# Designing a minibinder against KdsC

The target is KdsC, a bacterial 3-deoxy-D-manno-octulosonate 8-phosphate phosphatase.

Target sequence: MQSLKEKAKSIRLFILDVDGILTTGAIYHGSNGFEMRGFHIHDGLGIKLLQKAGITVAVISGKKSEPVEKRMRELNIQHAYLGHENKLPAYEELKQQLQLKDHEIAYMGDDLPDLPLLKRAGLSITVPGTPEVISQAVDFITKKKPGKGAVREVCDWLLEAQDRYQSVIQSYLV

Starting binder, 66 residues: GPIEYAVVEVPVNGRVFTVLHPTSKAALDQDVKLVEAEVKEMEKDGDPDDVEELRNVLEVLRLLAQ

Predicted starting complex, target first:
Amino acid sequence: MQSLKEKAKSIRLFILDVDGILTTGAIYHGSNGFEMRGFHIHDGLGIKLLQKAGITVAVISGKKSEPVEKRMRELNIQHAYLGHENKLPAYEELKQQLQLKDHEIAYMGDDLPDLPLLKRAGLSITVPGTPEVISQAVDFITKKKPGKGAVREVCDWLLEAQDRYQSVIQSYLV
Amino acid sequence: GPIEYAVVEVPVNGRVFTVLHPTSKAALDQDVKLVEAEVKEMEKDGDPDDVEELRNVLEVLRLLAQ
């Protein structure tokens, strides 16, 4: 049985859900078509640090919205599958496109639509407060809450497990 | 004229809110008033995290309505 650190060393692709992972899960809808989602600044930098280290970051979401599309563009996430209520086809397409195996993929999700991916990915991750069927199915539960640094926590941990965190820090000191 | 929309990012309290919003000041002012009322109701007995999130929504709306 591989340790969590050994699983993390193999990761080349980190796939995220949006609502309830990058966000708190709250979506505000106003009376005139107003729509808003809140993201965490530290999660954004964490994603950029992974990309700089050569780990691909992707998103698979059951919802499609312009606020999410704008955030994906701002983070330079080129593999965004939005509006995919059945997430498995997107997971398999991305795996084949990048020529990766399940053990090279980390998936972070929080609810039943994520379960097929959580069971397939080499490293499965959720956040505090998820349904028991989710929290019992994953390798790792973050300490930080969704939309409040949970993704950054995983980004830092992957970089540390791969012995890349110090190199990233040094790139900011010069 | 008719309601037009924009998509922007607004930083508030360590968060970045991505927002699809009407550009009409009248429409934004209407939503400000609605969320102000929602905040007052939620402050009475709501979860502190939900109150904080709704206060952030209100701050975003106020910035956009300026």

The site centers on a target strand running from Phe34 to His40, flanked by Tyr28 and a helix bearing Pro67 and Arg71. The binder's second strand pairs with it through backbone hydrogen bonds. All structures and binding effects here are computed, and none has been tested experimentally.

## Step 1

Q: What does L34T+L54R do to the starting design?

A: It gives a better predicted binder, which becomes the running best. In the binder's second helix, Arg54 rests against target Tyr28 as leucine did. Position 34, in the first helix, has no lasting target contact either way, while binder Leu28 gains one with target Phe34. Neither mutation can be credited alone.

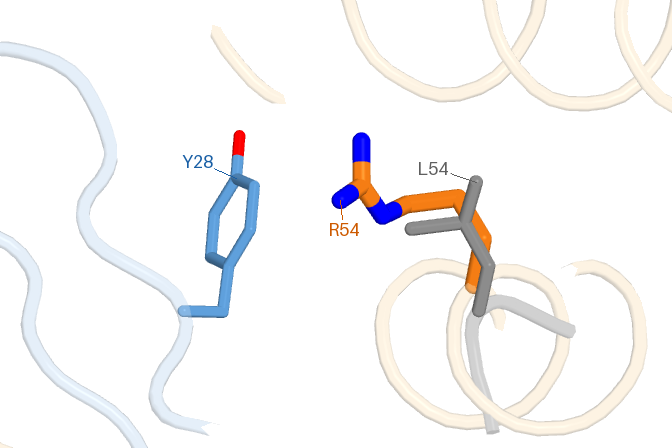
L54R beside target Tyr28, with the old side chain gray, the new one orange and target residues blue. The close-ups each come from a single predicted structure, whose polar contacts are dashed; a bond that most other predictions lack is treated as absent in the text.

## Step 2

Q: How does V8Y fare in the first strand?

A: The variant is a far poorer predicted binder and is dropped. Valine only grazes target Lys70, and tyrosine finds no stable partner. The salt bridge from binder Glu9 to target Arg71 disappears, so the bulky ring may disturb its neighbors.

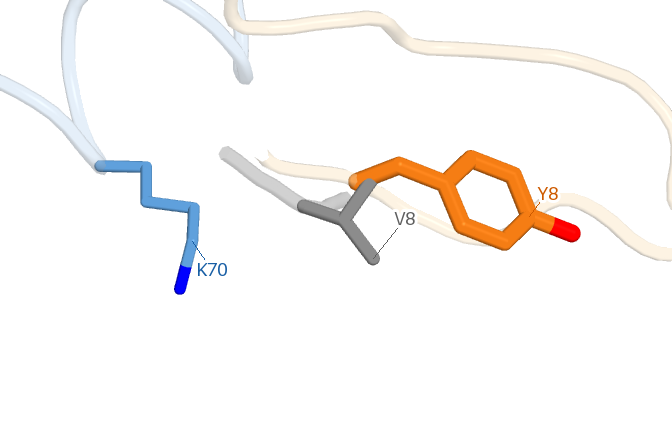
V8Y near target Lys70.

## Step 3

Q: What comes of L20V+A27R?

A: A much poorer predicted binder results, so the running best stays. In the second strand, Val20 keeps leucine's backbone bond to target Glu35 and contact with Pro67, adding Glu66. Arg27, in the first helix, hydrogen-bonds to target Asn32, which alanine hardly reaches. However, binder Thr18 loses its hydrogen bond to target Pro67, and both it and binder Glu9 lose interactions with target Arg71, suggesting a worse fit along that helix.

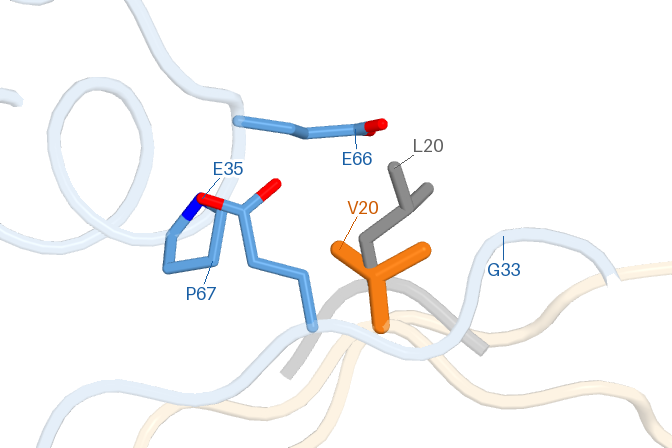
L20V with target Glu35, Glu66 and Pro67.

## Step 4

Q: How does the second strand take F17W+L20Y?

A: The pair makes a poorer predicted binder and is set aside. Binder Trp17 adds target Arg37 to its contacts with Met36 and Gly38, and binder Tyr20 adds target Gly33 and Glu66. The larger rings may displace the first strand, which loses interactions with target Glu66 and Arg71.

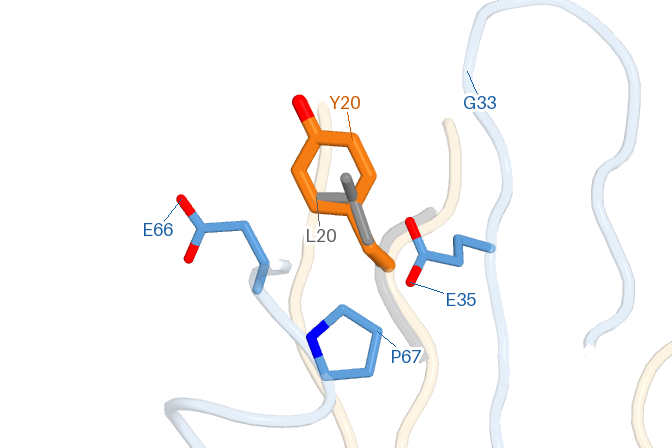
L20Y among target Gly33, Glu35, Glu66 and Pro67.

## Step 5

Q: What happens with R15F, at the start of the second strand?

A: This is a better predicted binder and the new running best. Phenylalanine still lies against target Phe39 and His40, though no longer Gly38. It also removes a positive charge near target Lys148, which may relieve repulsion, although that lysine loses its salt bridge to binder Glu52.

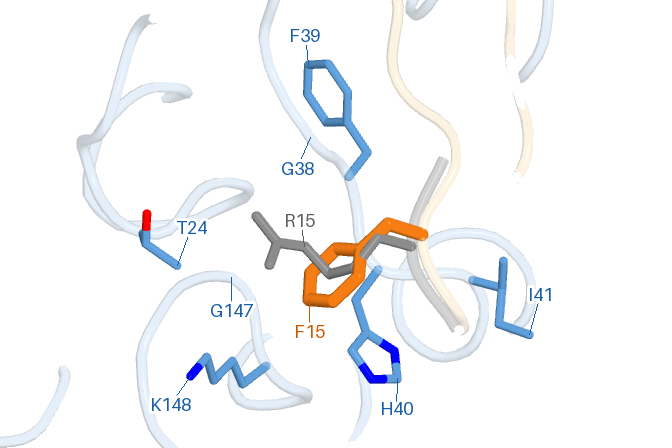
R15F with target Phe39, His40 and Lys148.

## Step 6

Q: What does L28I+D31E do in the first helix?

A: It yields a better predicted binder, and both mutations are carried forward. Binder Glu31 keeps aspartate's hydrogen bond to the target Ser31 backbone, trades the bond to that side chain for one to Tyr28, and touches Phe34. Binder Ile28 largely withdraws from target Phe34. Glutamate's longer reach could explain the gain, but it is not tested alone.

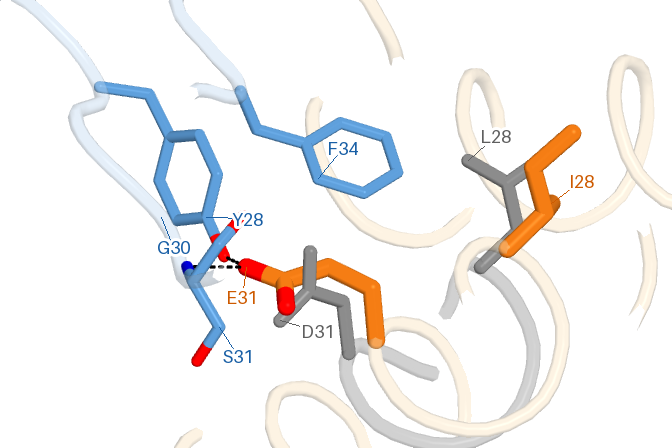
L28I+D31E with target Tyr28, Gly30, Ser31 and Phe34.

## Step 7

Q: Where does E9S+F15R lead?

A: Predicted binding is about unchanged, and the running best stands. In the first strand, Ser9 gives up the salt bridge to target Arg71 but replaces a like-charge encounter with Glu74 by a hydrogen bond. Binder Arg15 regains target Gly38. Given step 5, serine may be offsetting a cost of arginine's return.

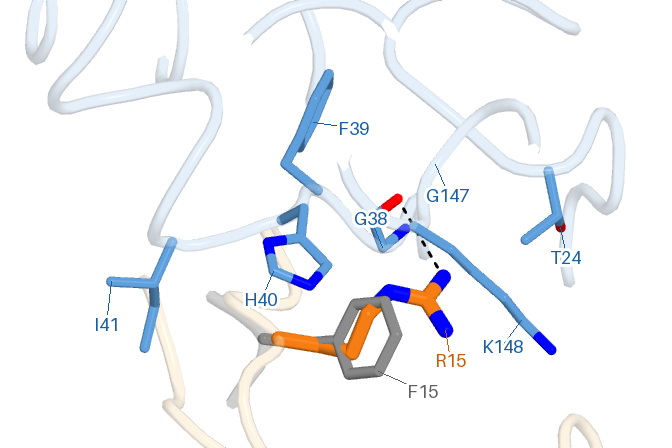
F15R with target Gly38, Phe39, His40 and Lys148.

## Step 8

Q: How does F15I+V60R compare?

A: It is a far poorer predicted binder and is discarded. Binder Ile15 retains target Phe39 and His40 and adds Gly38. Arg60, in the second helix, meets target Met36 as valine does. Placing charge against methionine or losing the ring could be responsible, and the salt bridge to target Arg71 also goes.

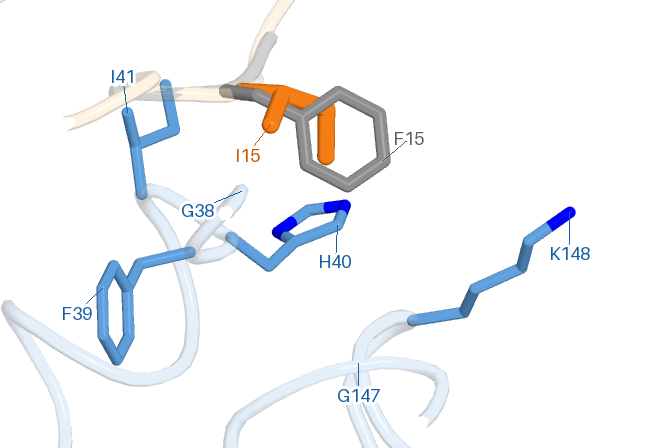
F15I with target Gly38, Phe39 and His40.

## Step 9

Q: What is the effect of V16I in the second strand?

A: The predicted binder is comparable, so valine stays. Isoleucine preserves the backbone bond to target Phe39 and reaches Ile41 and Arg71, but the extra contact brings no evident benefit.

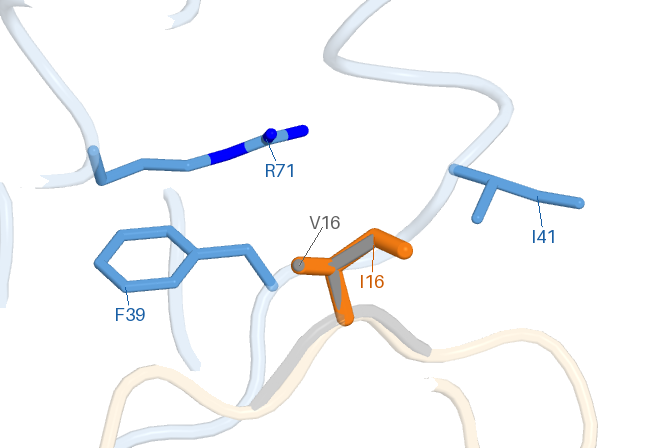
V16I with target Phe39, Ile41 and Arg71.

## Step 10

Q: What follows from Y5F+F17Y?

A: Predicted binding holds about level, and neither mutation is kept. In the first strand, Phe5 loses tyrosine's hydrogen bond to the target Asn32 backbone but still covers Asn32 and Gly33. Binder Tyr17 sits on target Arg37 and Gly38 like phenylalanine. The hydroxyls seem to matter little, unless their effects cancel.

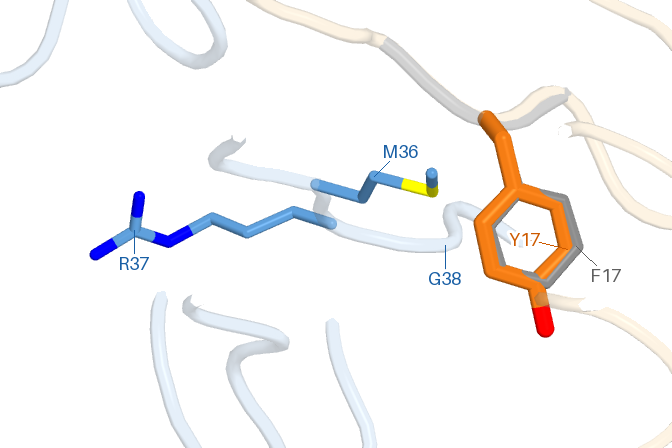
F17Y with target Met36, Arg37 and Gly38.

## Step 11

Q: How does F15H+V19N turn out?

A: The design is a much poorer predicted binder and is left behind. Binder His15 keeps phenylalanine's contacts and adds a hydrogen bond to the target Gly147 backbone. Binder Asn19 takes valine's place against target Met36, where a polar amide, also less suited to a strand, is plausibly costly.

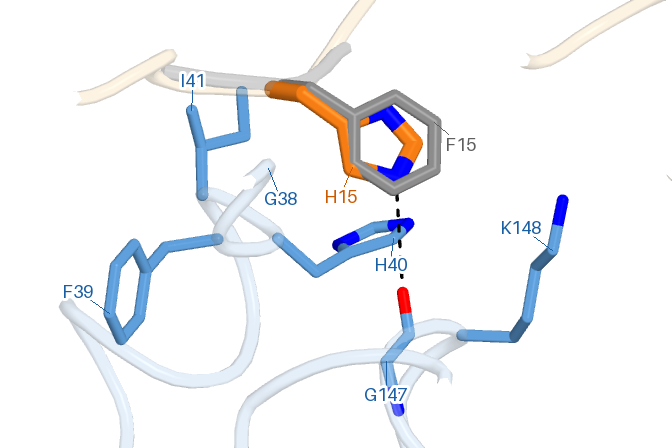
F15H with target Phe39, His40 and Gly147.

## Step 12

Q: What about L20H?

A: It makes a similar predicted binder, and leucine remains. Histidine maintains the contacts with target Glu35 and Pro67 and hydrogen-bonds to the Gly33 backbone. Binder Tyr5 meanwhile leaves target Asn32 and Gly33, perhaps an even trade.

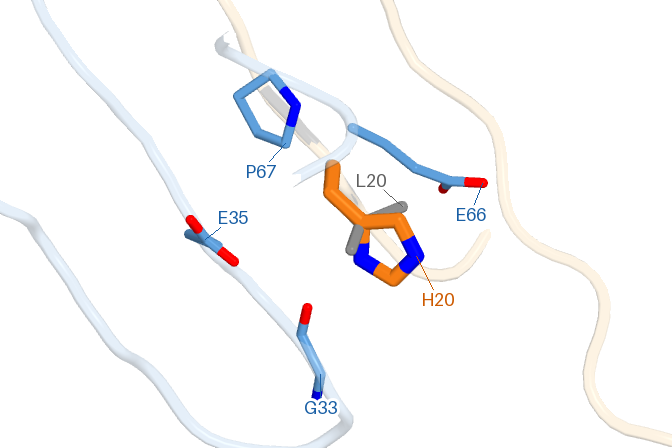
L20H with target Gly33, Glu35 and Pro67.

## Step 13

Q: What does E31R+D49S do in the helices?

A: It produces a poorer predicted binder and is not adopted. Binder Arg31 hydrogen-bonds to target Tyr28 and Ser31, as glutamate does, and binder position 49 has no persistent contact before or after. The contacts do not explain the decline.

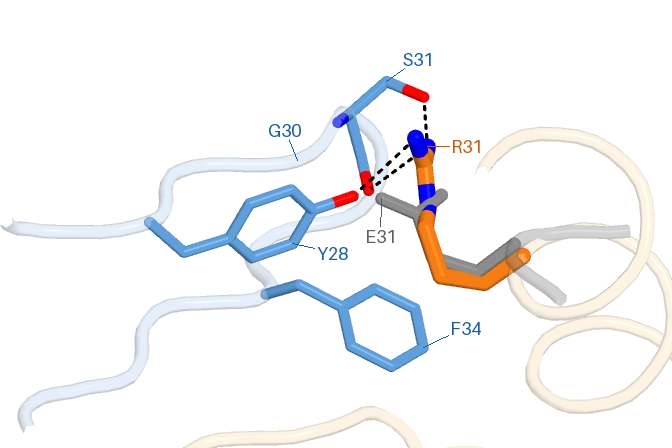
E31R with target Tyr28, Gly30, Ser31 and Phe34.

## Step 14

Q: How does R54M fare?

A: Predicted binding is essentially the same, so arginine is retained. Both side chains lean on target Tyr28, suggesting that this contact needs no positive charge.

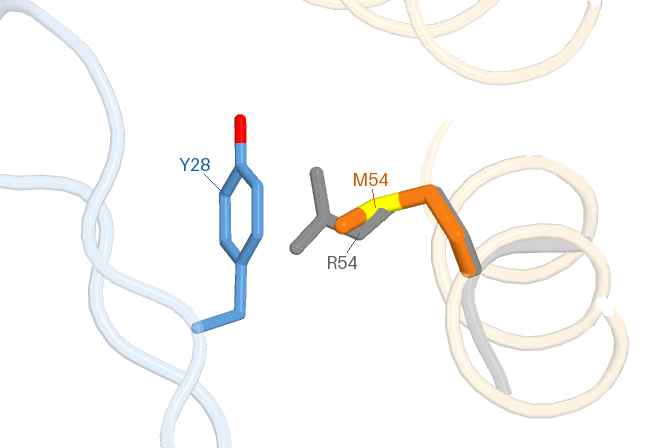
R54M beside target Tyr28.

## Step 15

Q: What results from V16Y+P22V, near opposite ends of the second strand?

A: A poorer predicted binder emerges, leaving the running best in place. Binder Tyr16 adds target Ile41 and Arg71, and binder Val22 adds target Asn32 to proline's contact with Phe34. The first strand loses touch with target Asn32, Gly33 and Lys70, which may outweigh those additions.

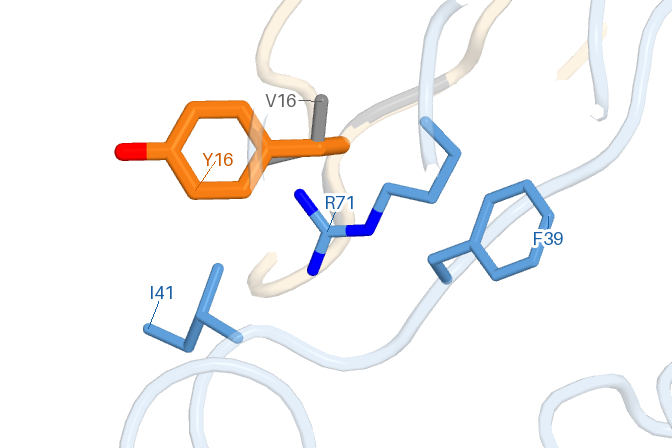
V16Y with target Phe39, Ile41 and Arg71.

## Step 16

Q: What is the effect of F15Y?

A: The variant is a roughly equal predicted binder, and phenylalanine stays. Either ring lies against target Phe39 and His40, and the hydroxyl gains no hydrogen bond to the target.

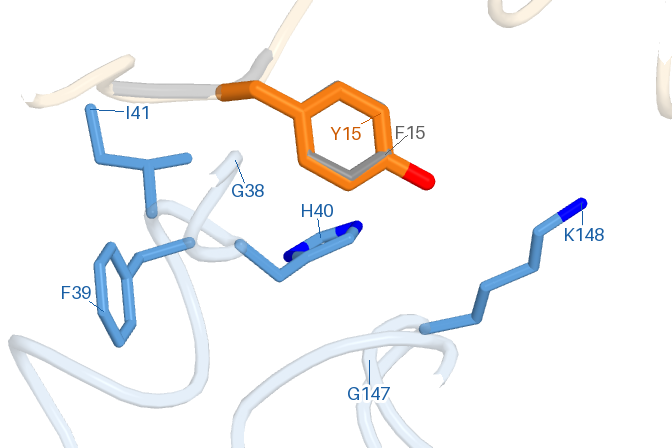
F15Y with target Phe39, His40 and Lys148.

## The overall best

The step 6 design, carrying R15F+L28I+D31E+L34T+L54R, is a far better predicted binder than the start.

Final sequence: GPIEYAVVEVPVNGFVFTVLHPTSKAAIDQEVKTVEAEVKEMEKDGDPDDVEERRNVLEVLRLLAQ

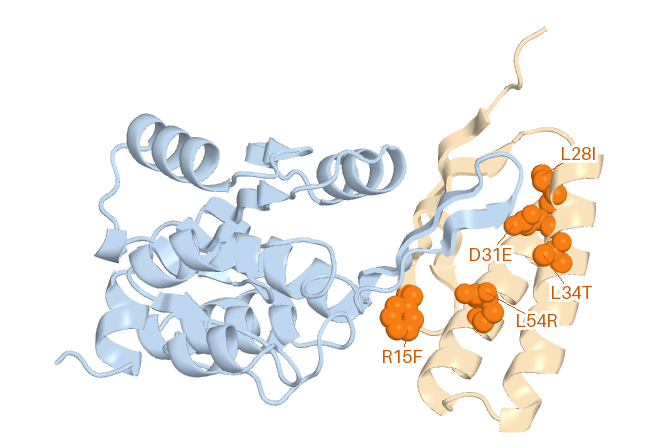
The final complex, with the target pale blue, the binder pale orange and side chains that differ from the start as orange spheres.

## What this target wants

The predictions favor a binder whose residues 14, 16, 18 and 20 pair through their backbones with target Ile41, Phe39, Arg37 and Glu35. Along that strand, they favor phenylalanine or tyrosine at 15 and accept valine or isoleucine at 16 and leucine or histidine at 20. In the helices, the best model has binder Glu31 bridging target Tyr28 and Ser31, with arginine or methionine serving about equally at binder position 54. Nonpolar binder residues at 19, 57, 60 and 61 surround target Met36.

The predictions disfavor tyrosine at binder position 8. Less certainly, because these come from paired mutations, they discourage polar or charged residues at 19 and 60, arginine at 31, valine at 20, and bulkier rings at 16, 17 and 20. Added contacts alone do not ensure better predicted binding, especially when neighboring ones are lost.